# Designing a nanobody against hemiptericin

The target is hemiptericin from Pyrrhocoris apterus: DVELKGKGGENEGFVGLKAQRNLYEDDRTSLSGTVKGQSQWKDPYPAQHAGMARLDGTRTLIENDRTKVTGSGFAQREVATGMRPHDSFGVGVEATHNIYKGKNGEVDVFGGVQRQWNTPDRHQARGGIRWRF

The starting nanobody, numbered sequentially along its chain, is: QVKLQQSGGGLVQPGGSLRLSCAASESNLNYFYAGWYRQAPGNQRELVATILGTGYTDYADSVKGRFTISRDNAKNTVYLQMNNLEPGDTAVYYCNLNIDSPDGWWDQYWGQGTQVTVSS

Predicted structure:
Amino acid sequence: DVELKGKGGENEGFVGLKAQRNLYEDDRTSLSGTVKGQSQWKDPYPAQHAGMARLDGTRTLIENDRTKVTGSGFAQREVATGMRPHDSFGVGVEATHNIYKGKNGEVDVFGGVQRQWNTPDRHQARGGIRWRF
Amino acid sequence: QVKLQQSGGGLVQPGGSLRLSCAASESNLNYFYAGWYRQAPGNQRELVATILGTGYTDYADSVKGRFTISRDNAKNTVYLQMNNLEPGDTAVYYCNLNIDSPDGWWDQYWGQGTQVTVSS
């Protein structure tokens, strides 16, 4: 999937490209790539140029009728005017477990953890309850 | 529409310190890039510090070791801590944010500028 965008005005303008592509997919594993580049200017401010490239992967580690555990990971490079290129990486695991199935819907509990390198959010955890009708 | 409000400038003696703040008017903003620029009279605006949404920072050589850019996502505020200030740091300082938009592009916003004067 590719998107181009351009916009111009008297004292400002914008051009950009973004593209995303599924690089690999089967019933348990996906890998996708994303690139985005953008230039914009707005007088009297300096023009700004920025871009990123990112790989995202997921893999179902466990799946049965009540439980799904998914692993995920990313690698990313970012560039911007005035900066050296910056690489960041992360991995995570999320689990969902169905605790109720009935005619009035389903209730799941979920939780996950992730770790990242070269980012401020090096360790994160989340969880909750989701009701589906 | 996001608006940026700067504060924290002023007059300081050489060797002194100031902290500049740049607060965004809206909550729950994700940004790719934020930076501090400065412009002295008769000069082009120059980039002095940047911070990515991932938290990585970079600095102009002239301010390395003396300036620190940081952020507080709960307050939607980006800071520039300026230590050991020199007369050559005298300038109007501007913050810049490039905020993720719902359509997947980055929207650029600038603060109004704040004067920093370093003089004995």

Nothing here has been measured: all structures and outcomes are computed predictions.

## The CDR3 and CDR2 contacts

What does Q108N do, shortening a binder CDR3 side chain that rests against target Q40 and Q48? The mutation is computed to be favorable, and this mutant becomes the parent, the design on which further mutations are made. N108 still lies against Q48 and makes a backbone hydrogen bond with Q40, while binder Y33 gains a hydrogen bond to Q48. The shorter amide may fit better among these glutamines.

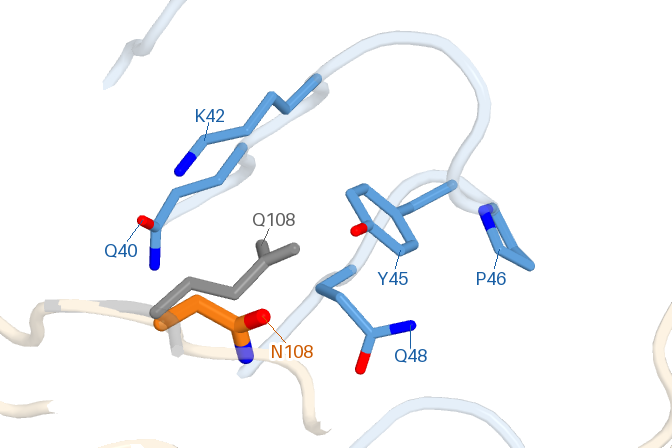
Q108N is shown near target Q40, Y45, P46 and Q48, with the old side chain gray, the new one orange and target residues blue. Here and below, any dashes link polar atoms that lie close in one sampled model; a bond that most other predictions lack is treated as absent in the text.

Binder T54, in CDR2, only grazes target Q76, E78, H86, T119 and P120, so what happens when T54S removes its methyl group? The computed effect is neutral, and the parent stays. Serine brushes E78 and P120, and the methyl seems to contribute little.

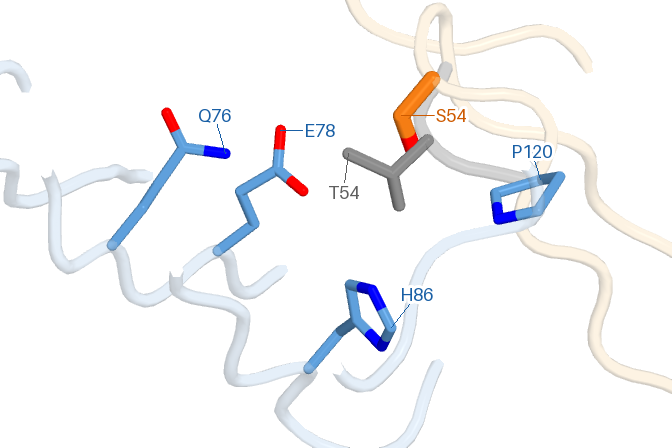
T54S is shown with target Q76, E78, H86 and P120.

Binder Y56 lies against target M83 and H86, binder G104 makes a backbone hydrogen bond with target K36, and binder W105 spreads over target E3, K5, F14, G16, L17, K18 and Q38. How does Y56L/G104Y/W105Y fare? It is computed to be strongly unfavorable and is dropped. The mutant cannot be placed reliably on the target, so its contacts offer no explanation. A smaller ring at 105, lost glycine flexibility at 104 or the missing aromatic at 56 could each be responsible.

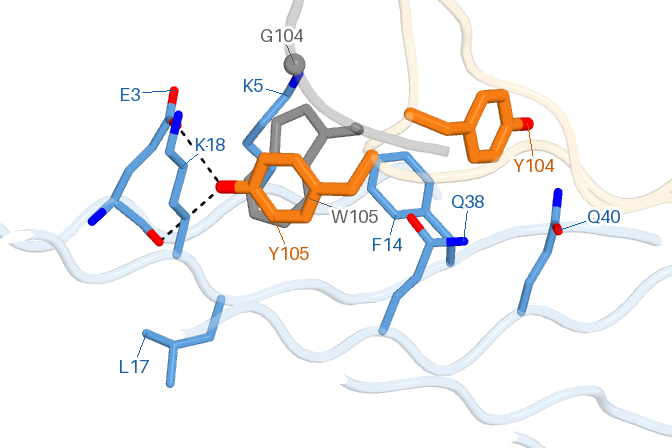
G104Y and W105Y are shown with target E3, K5, F14, L17, K18, Q38 and Q40.

Binder W106 covers target K36, Q38, A50, G51 and M52, with backbone hydrogen bonds to Q38 and Q40. What follows from W106Q? The result is computed to be strongly unfavorable, so tryptophan stays. Glutamine keeps only the packing and backbone bond at Q38, and binder D58 loses its hydrogen bond to the target R84 backbone. A small polar group probably cannot replace a broad ring lying across these strands.

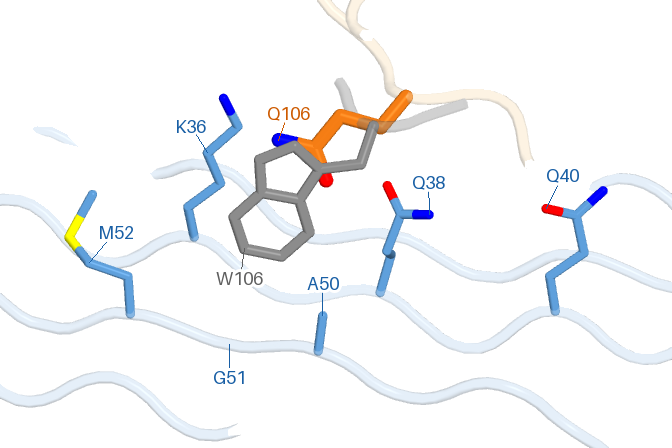
W106Q is shown with target K36, Q38, Q40, A50, G51 and M52.

What about D103I, which puts a hydrophobic group where the binder has a salt bridge to target K5 and a backbone hydrogen bond to target K18? This mutation is computed to be highly unfavorable and is discarded. No dependable bound arrangement emerges. Losing the charge that pairs with K5 is a plausible cause, though branched isoleucine might also distort the loop.

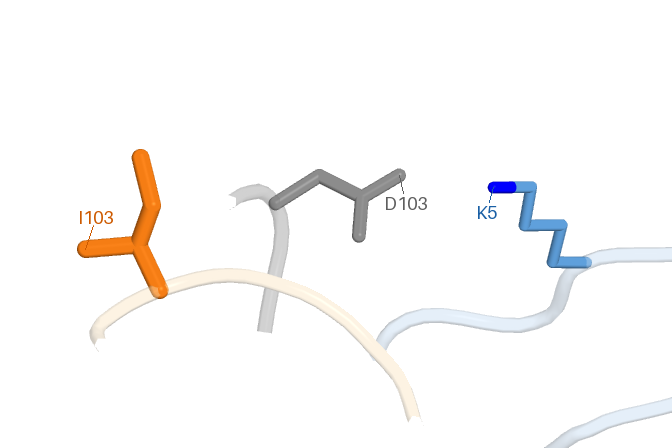
D103I, laid onto the parent's pose, is shown with target K5.

Binder L52 sits against target E78, M83 and H86. How does L52K, placing a positive charge near that glutamate, compare? It is computed to make little difference, and leucine is kept. Lysine only skims target E78, M83, R84 and H86, forming no salt bridge. Binder Y33 gains contact with M83 while binder D58 loses its bond to the R84 backbone, so gains and losses may cancel.

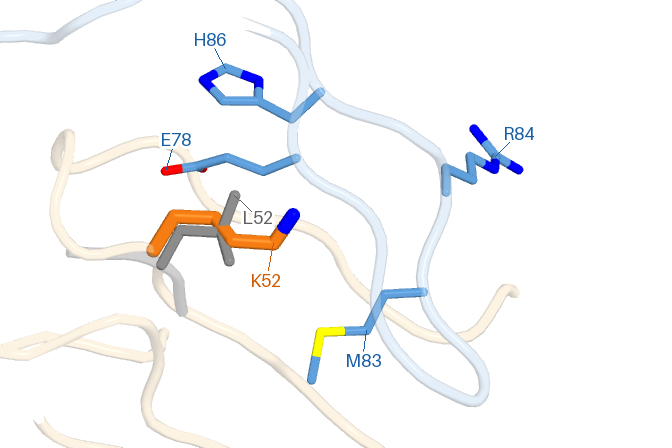
L52K is shown with target E78, M83, R84 and H86.

What if W106Y sets a smaller aromatic ring where the binder's tryptophan meets target K36, Q38, A50, G51 and M52? The swap is computed to be unfavorable and is not kept. Tyrosine holds K36, Q38 and A50 but misses G51 and M52. Binder D100 gains a salt bridge to K36, yet binder L52, W105 and N108 lose their packing against target E78, F14 and Q48, respectively. Aromatic character alone appears insufficient without tryptophan's reach.

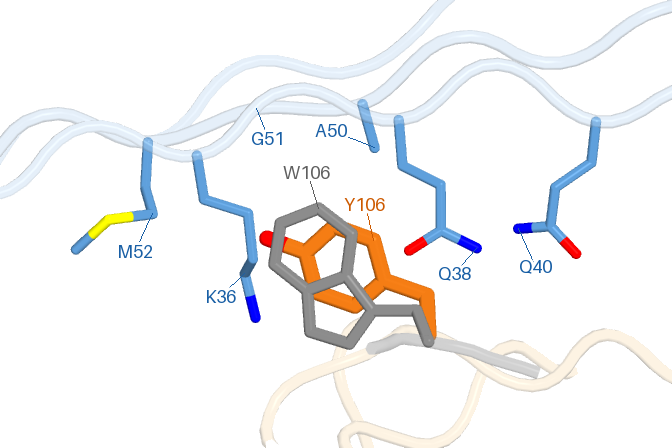
W106Y is shown with target K36, Q38, Q40, A50, G51 and M52.

How does the interface respond to L52Y, a larger side chain where the binder's leucine meets target E78, M83 and H86? The mutant is computed to be about level with the parent, which stays. Tyrosine keeps those contacts and hydrogen bonds to the target R84 backbone. Binder Y33 and L47 also gain contact with M83, and binder T54 bonds to H86. The added contacts bring no clear benefit, for reasons the structure leaves unexplained.

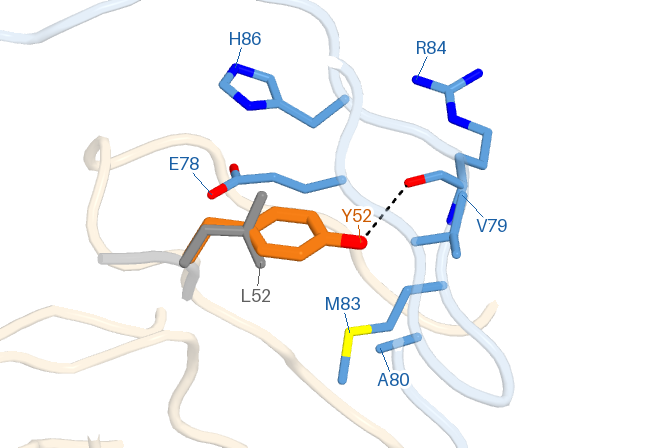
L52Y is shown with target E78, V79, A80, M83, R84 and H86.

And W106K, which offers a long, charged chain in place of the binder ring spanning target K36, Q38 and A50 to M52? It is computed to be unfavorable and is set aside. Lysine retains only Q38, and binder F32, Y37 and L52 lose interactions with target A50, Q48 and E78, respectively. As with glutamine and tyrosine, reduced coverage of the strands is the likely cost.

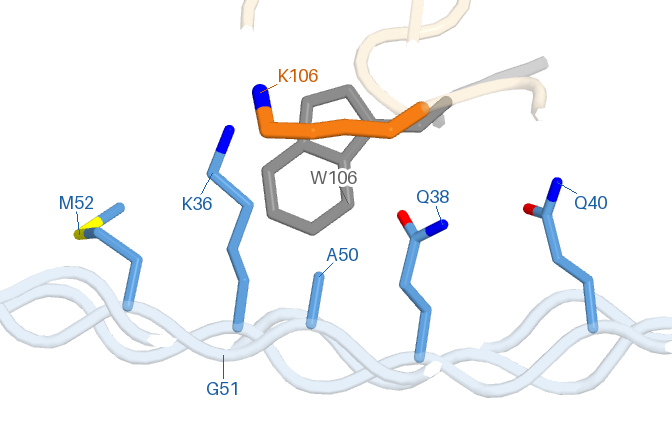
W106K is shown with target K36, Q38, Q40, A50, G51 and M52.

## Around target M83, Q48 and E78

Binder Y31 and G53 have no lasting contact with the target, while binder D58 hydrogen bonds to the target R84 backbone. What comes of Y31I/G53S/D58E? Together the mutations are computed to be favorable, and all pass into the new parent. I31 still has no steady partner, S53 lightly touches target E78 and P120, and E58 lies against target M83. Binder T54 gains packing and a hydrogen bond with target H86, and binder Y33 reaches target A50, though binder L52 leaves E78. The longer glutamate may suit the M83 loop, but no single mutation can be credited.

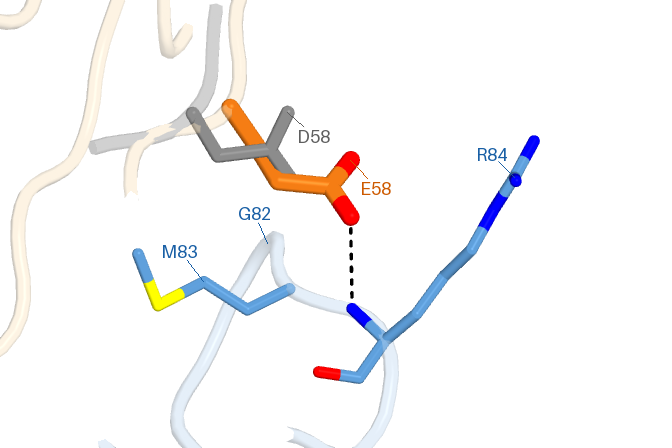
D58E is shown with target G82, M83 and R84.

Binder N98, in CDR3, makes only glancing contact with target Q40. What is the effect of making it nonpolar with N98L? This change is computed to be favorable and is carried forward. Leucine settles against target Q48. Binder Y33 trades its hydrogen bond to Q48 for packing there, meets target M83 and bonds to the target T81 backbone, while both it and binder F32 leave target A50. Glutamine has a nonpolar stem beneath its amide, and leucine may help bury it.

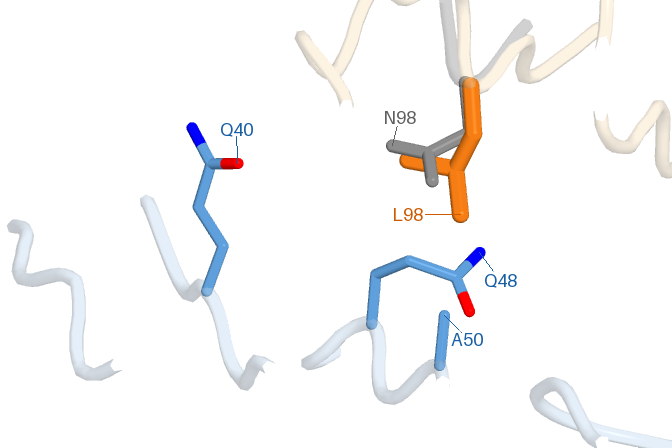
N98L is shown with target Q40, Q48 and A50.

Binder F32, T50 and L98 rest against target E78, M83 and Q48, respectively. Where does F32D/T50V/L98R lead? The combination is computed to be unfavorable, leaving the parent in place. R98 reaches target A50 and forms a salt bridge with E78, but D32 brings a negative charge close to that same glutamate, and V50 hardly reaches M83. Binder Y33 and N96 lose interactions with Q48, although binder W106 and N108 gain backbone bonds to target Q40. Charge repulsion and looser packing may outweigh the gains, but their shares cannot be separated.

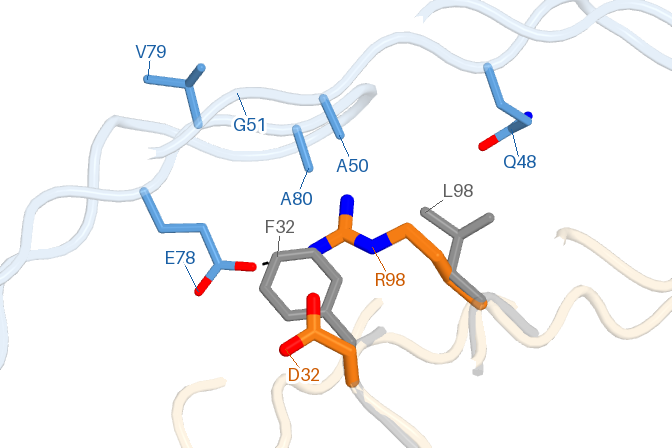
F32D and L98R are shown with target Q48, A50, G51, E78, V79 and A80.

## The K36 strand and the H86 patch

Does W106K behave any differently in this parent, where the binder's tryptophan still covers target K36, Q38, A50, G51 and M52? Again it is computed to be unfavorable, and W106 remains. Lysine holds only Q38, and binder G104 and W105 both lose their interactions with K36. The tryptophan may therefore also help position its neighbors.

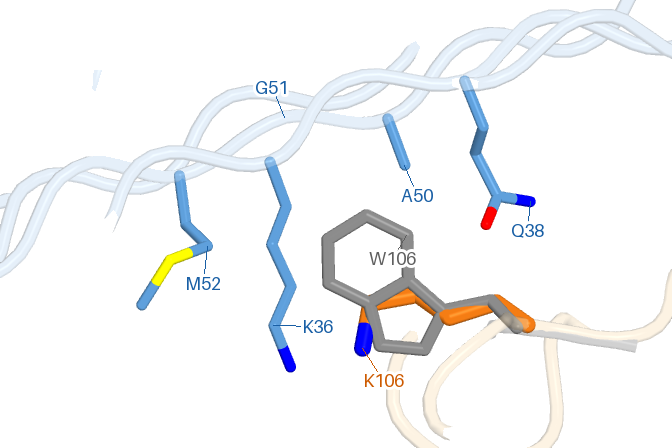
W106K is shown with target K36, Q38, A50, G51 and M52.

Now that binder T54 both leans on target H86 and hydrogen bonds to it, what does T54S do? The mutation is computed to be neutral, and threonine is retained. Serine keeps the hydrogen bond without the packing, which again suggests that the methyl group is dispensable.

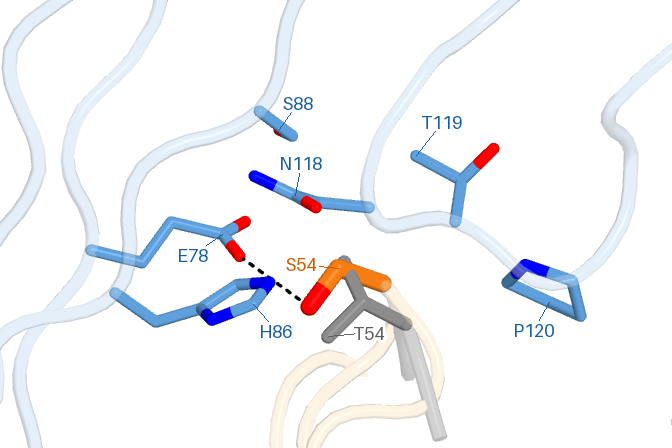
T54S is shown with target E78, H86, S88, N118, T119 and P120.

Binder F32 touches target E78, binder L52 meets target M83 and H86, and binder E58 lies along target M83 and R84, bonding to the R84 backbone. What happens with F32L/L52T/E58I? The set is computed to be strongly unfavorable and is rejected. L32 scarcely reaches E78, T52 keeps only M83, and I58 keeps only packing against R84. Binder T50 loses M83, T54 its bond to H86, and Y37 its contact with target P46, though binder N108 regains a backbone bond to target Q40. A general loosening of CDR2 is a likely cause, with no one mutation isolated.

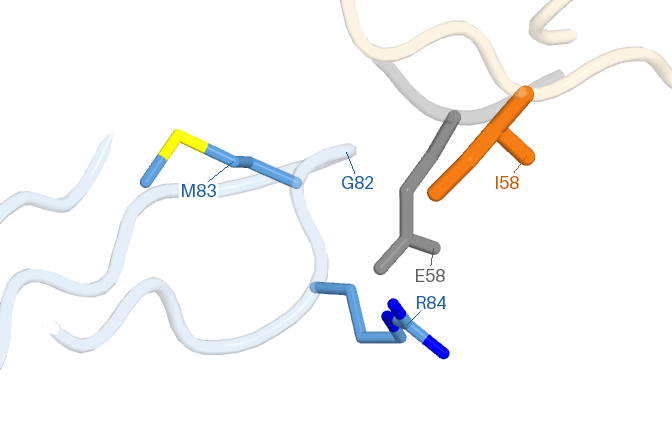
E58I is shown with target G82, M83 and R84.

## The whole interface

The best design carries Y31I/G53S/D58E/N98L/Q108N: QVKLQQSGGGLVQPGGSLRLSCAASESNLNIFYAGWYRQAPGNQRELVATILSTGYTEYADSVKGRFTISRDNAKNTVYLQMNNLEPGDTAVYYCNLLIDSPDGWWDNYWGQGTQVTVSS

It is computed to be far more favorable than the start, with moderate confidence in its predicted interface.

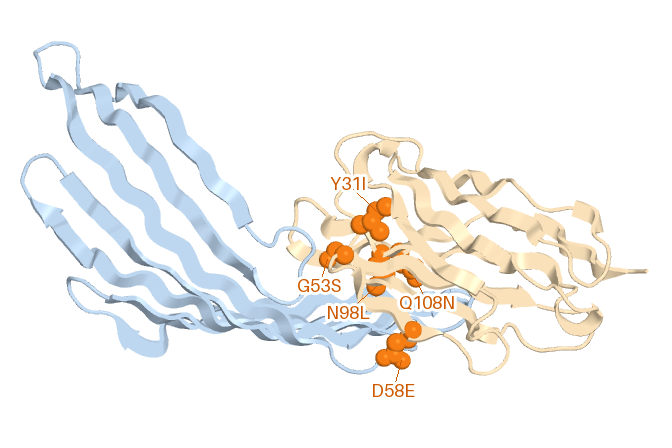
The final complex is shown with the target pale blue, the binder pale orange and side chains that differ from the start as orange spheres.

The predictions favor a CDR3 that covers the target's strands with large rings. Tryptophan at binder 106 has the firmest support, since glutamine, tyrosine and lysine all fall short. Aspartate is preferred to isoleucine at binder 103, beside target K5. Binder G104 and W105 look worth keeping, though they were changed only together with Y56. Around target Q48, the predictions favor leucine at binder 98 and the short amide of asparagine at 108.

Near target M83, R84 and H86, the favored binder keeps T50 and Y56 and carries E58, which arrived with I31 and S53. There is some freedom here, as binder 52 accepts leucine, lysine or tyrosine, and 54 accepts threonine or serine. The predictions argue against shrinking the CDR3 rings, removing the acid beside target K5 or stripping several CDR2 contacts at once and, more tentatively, against placing a negative charge next to target E78.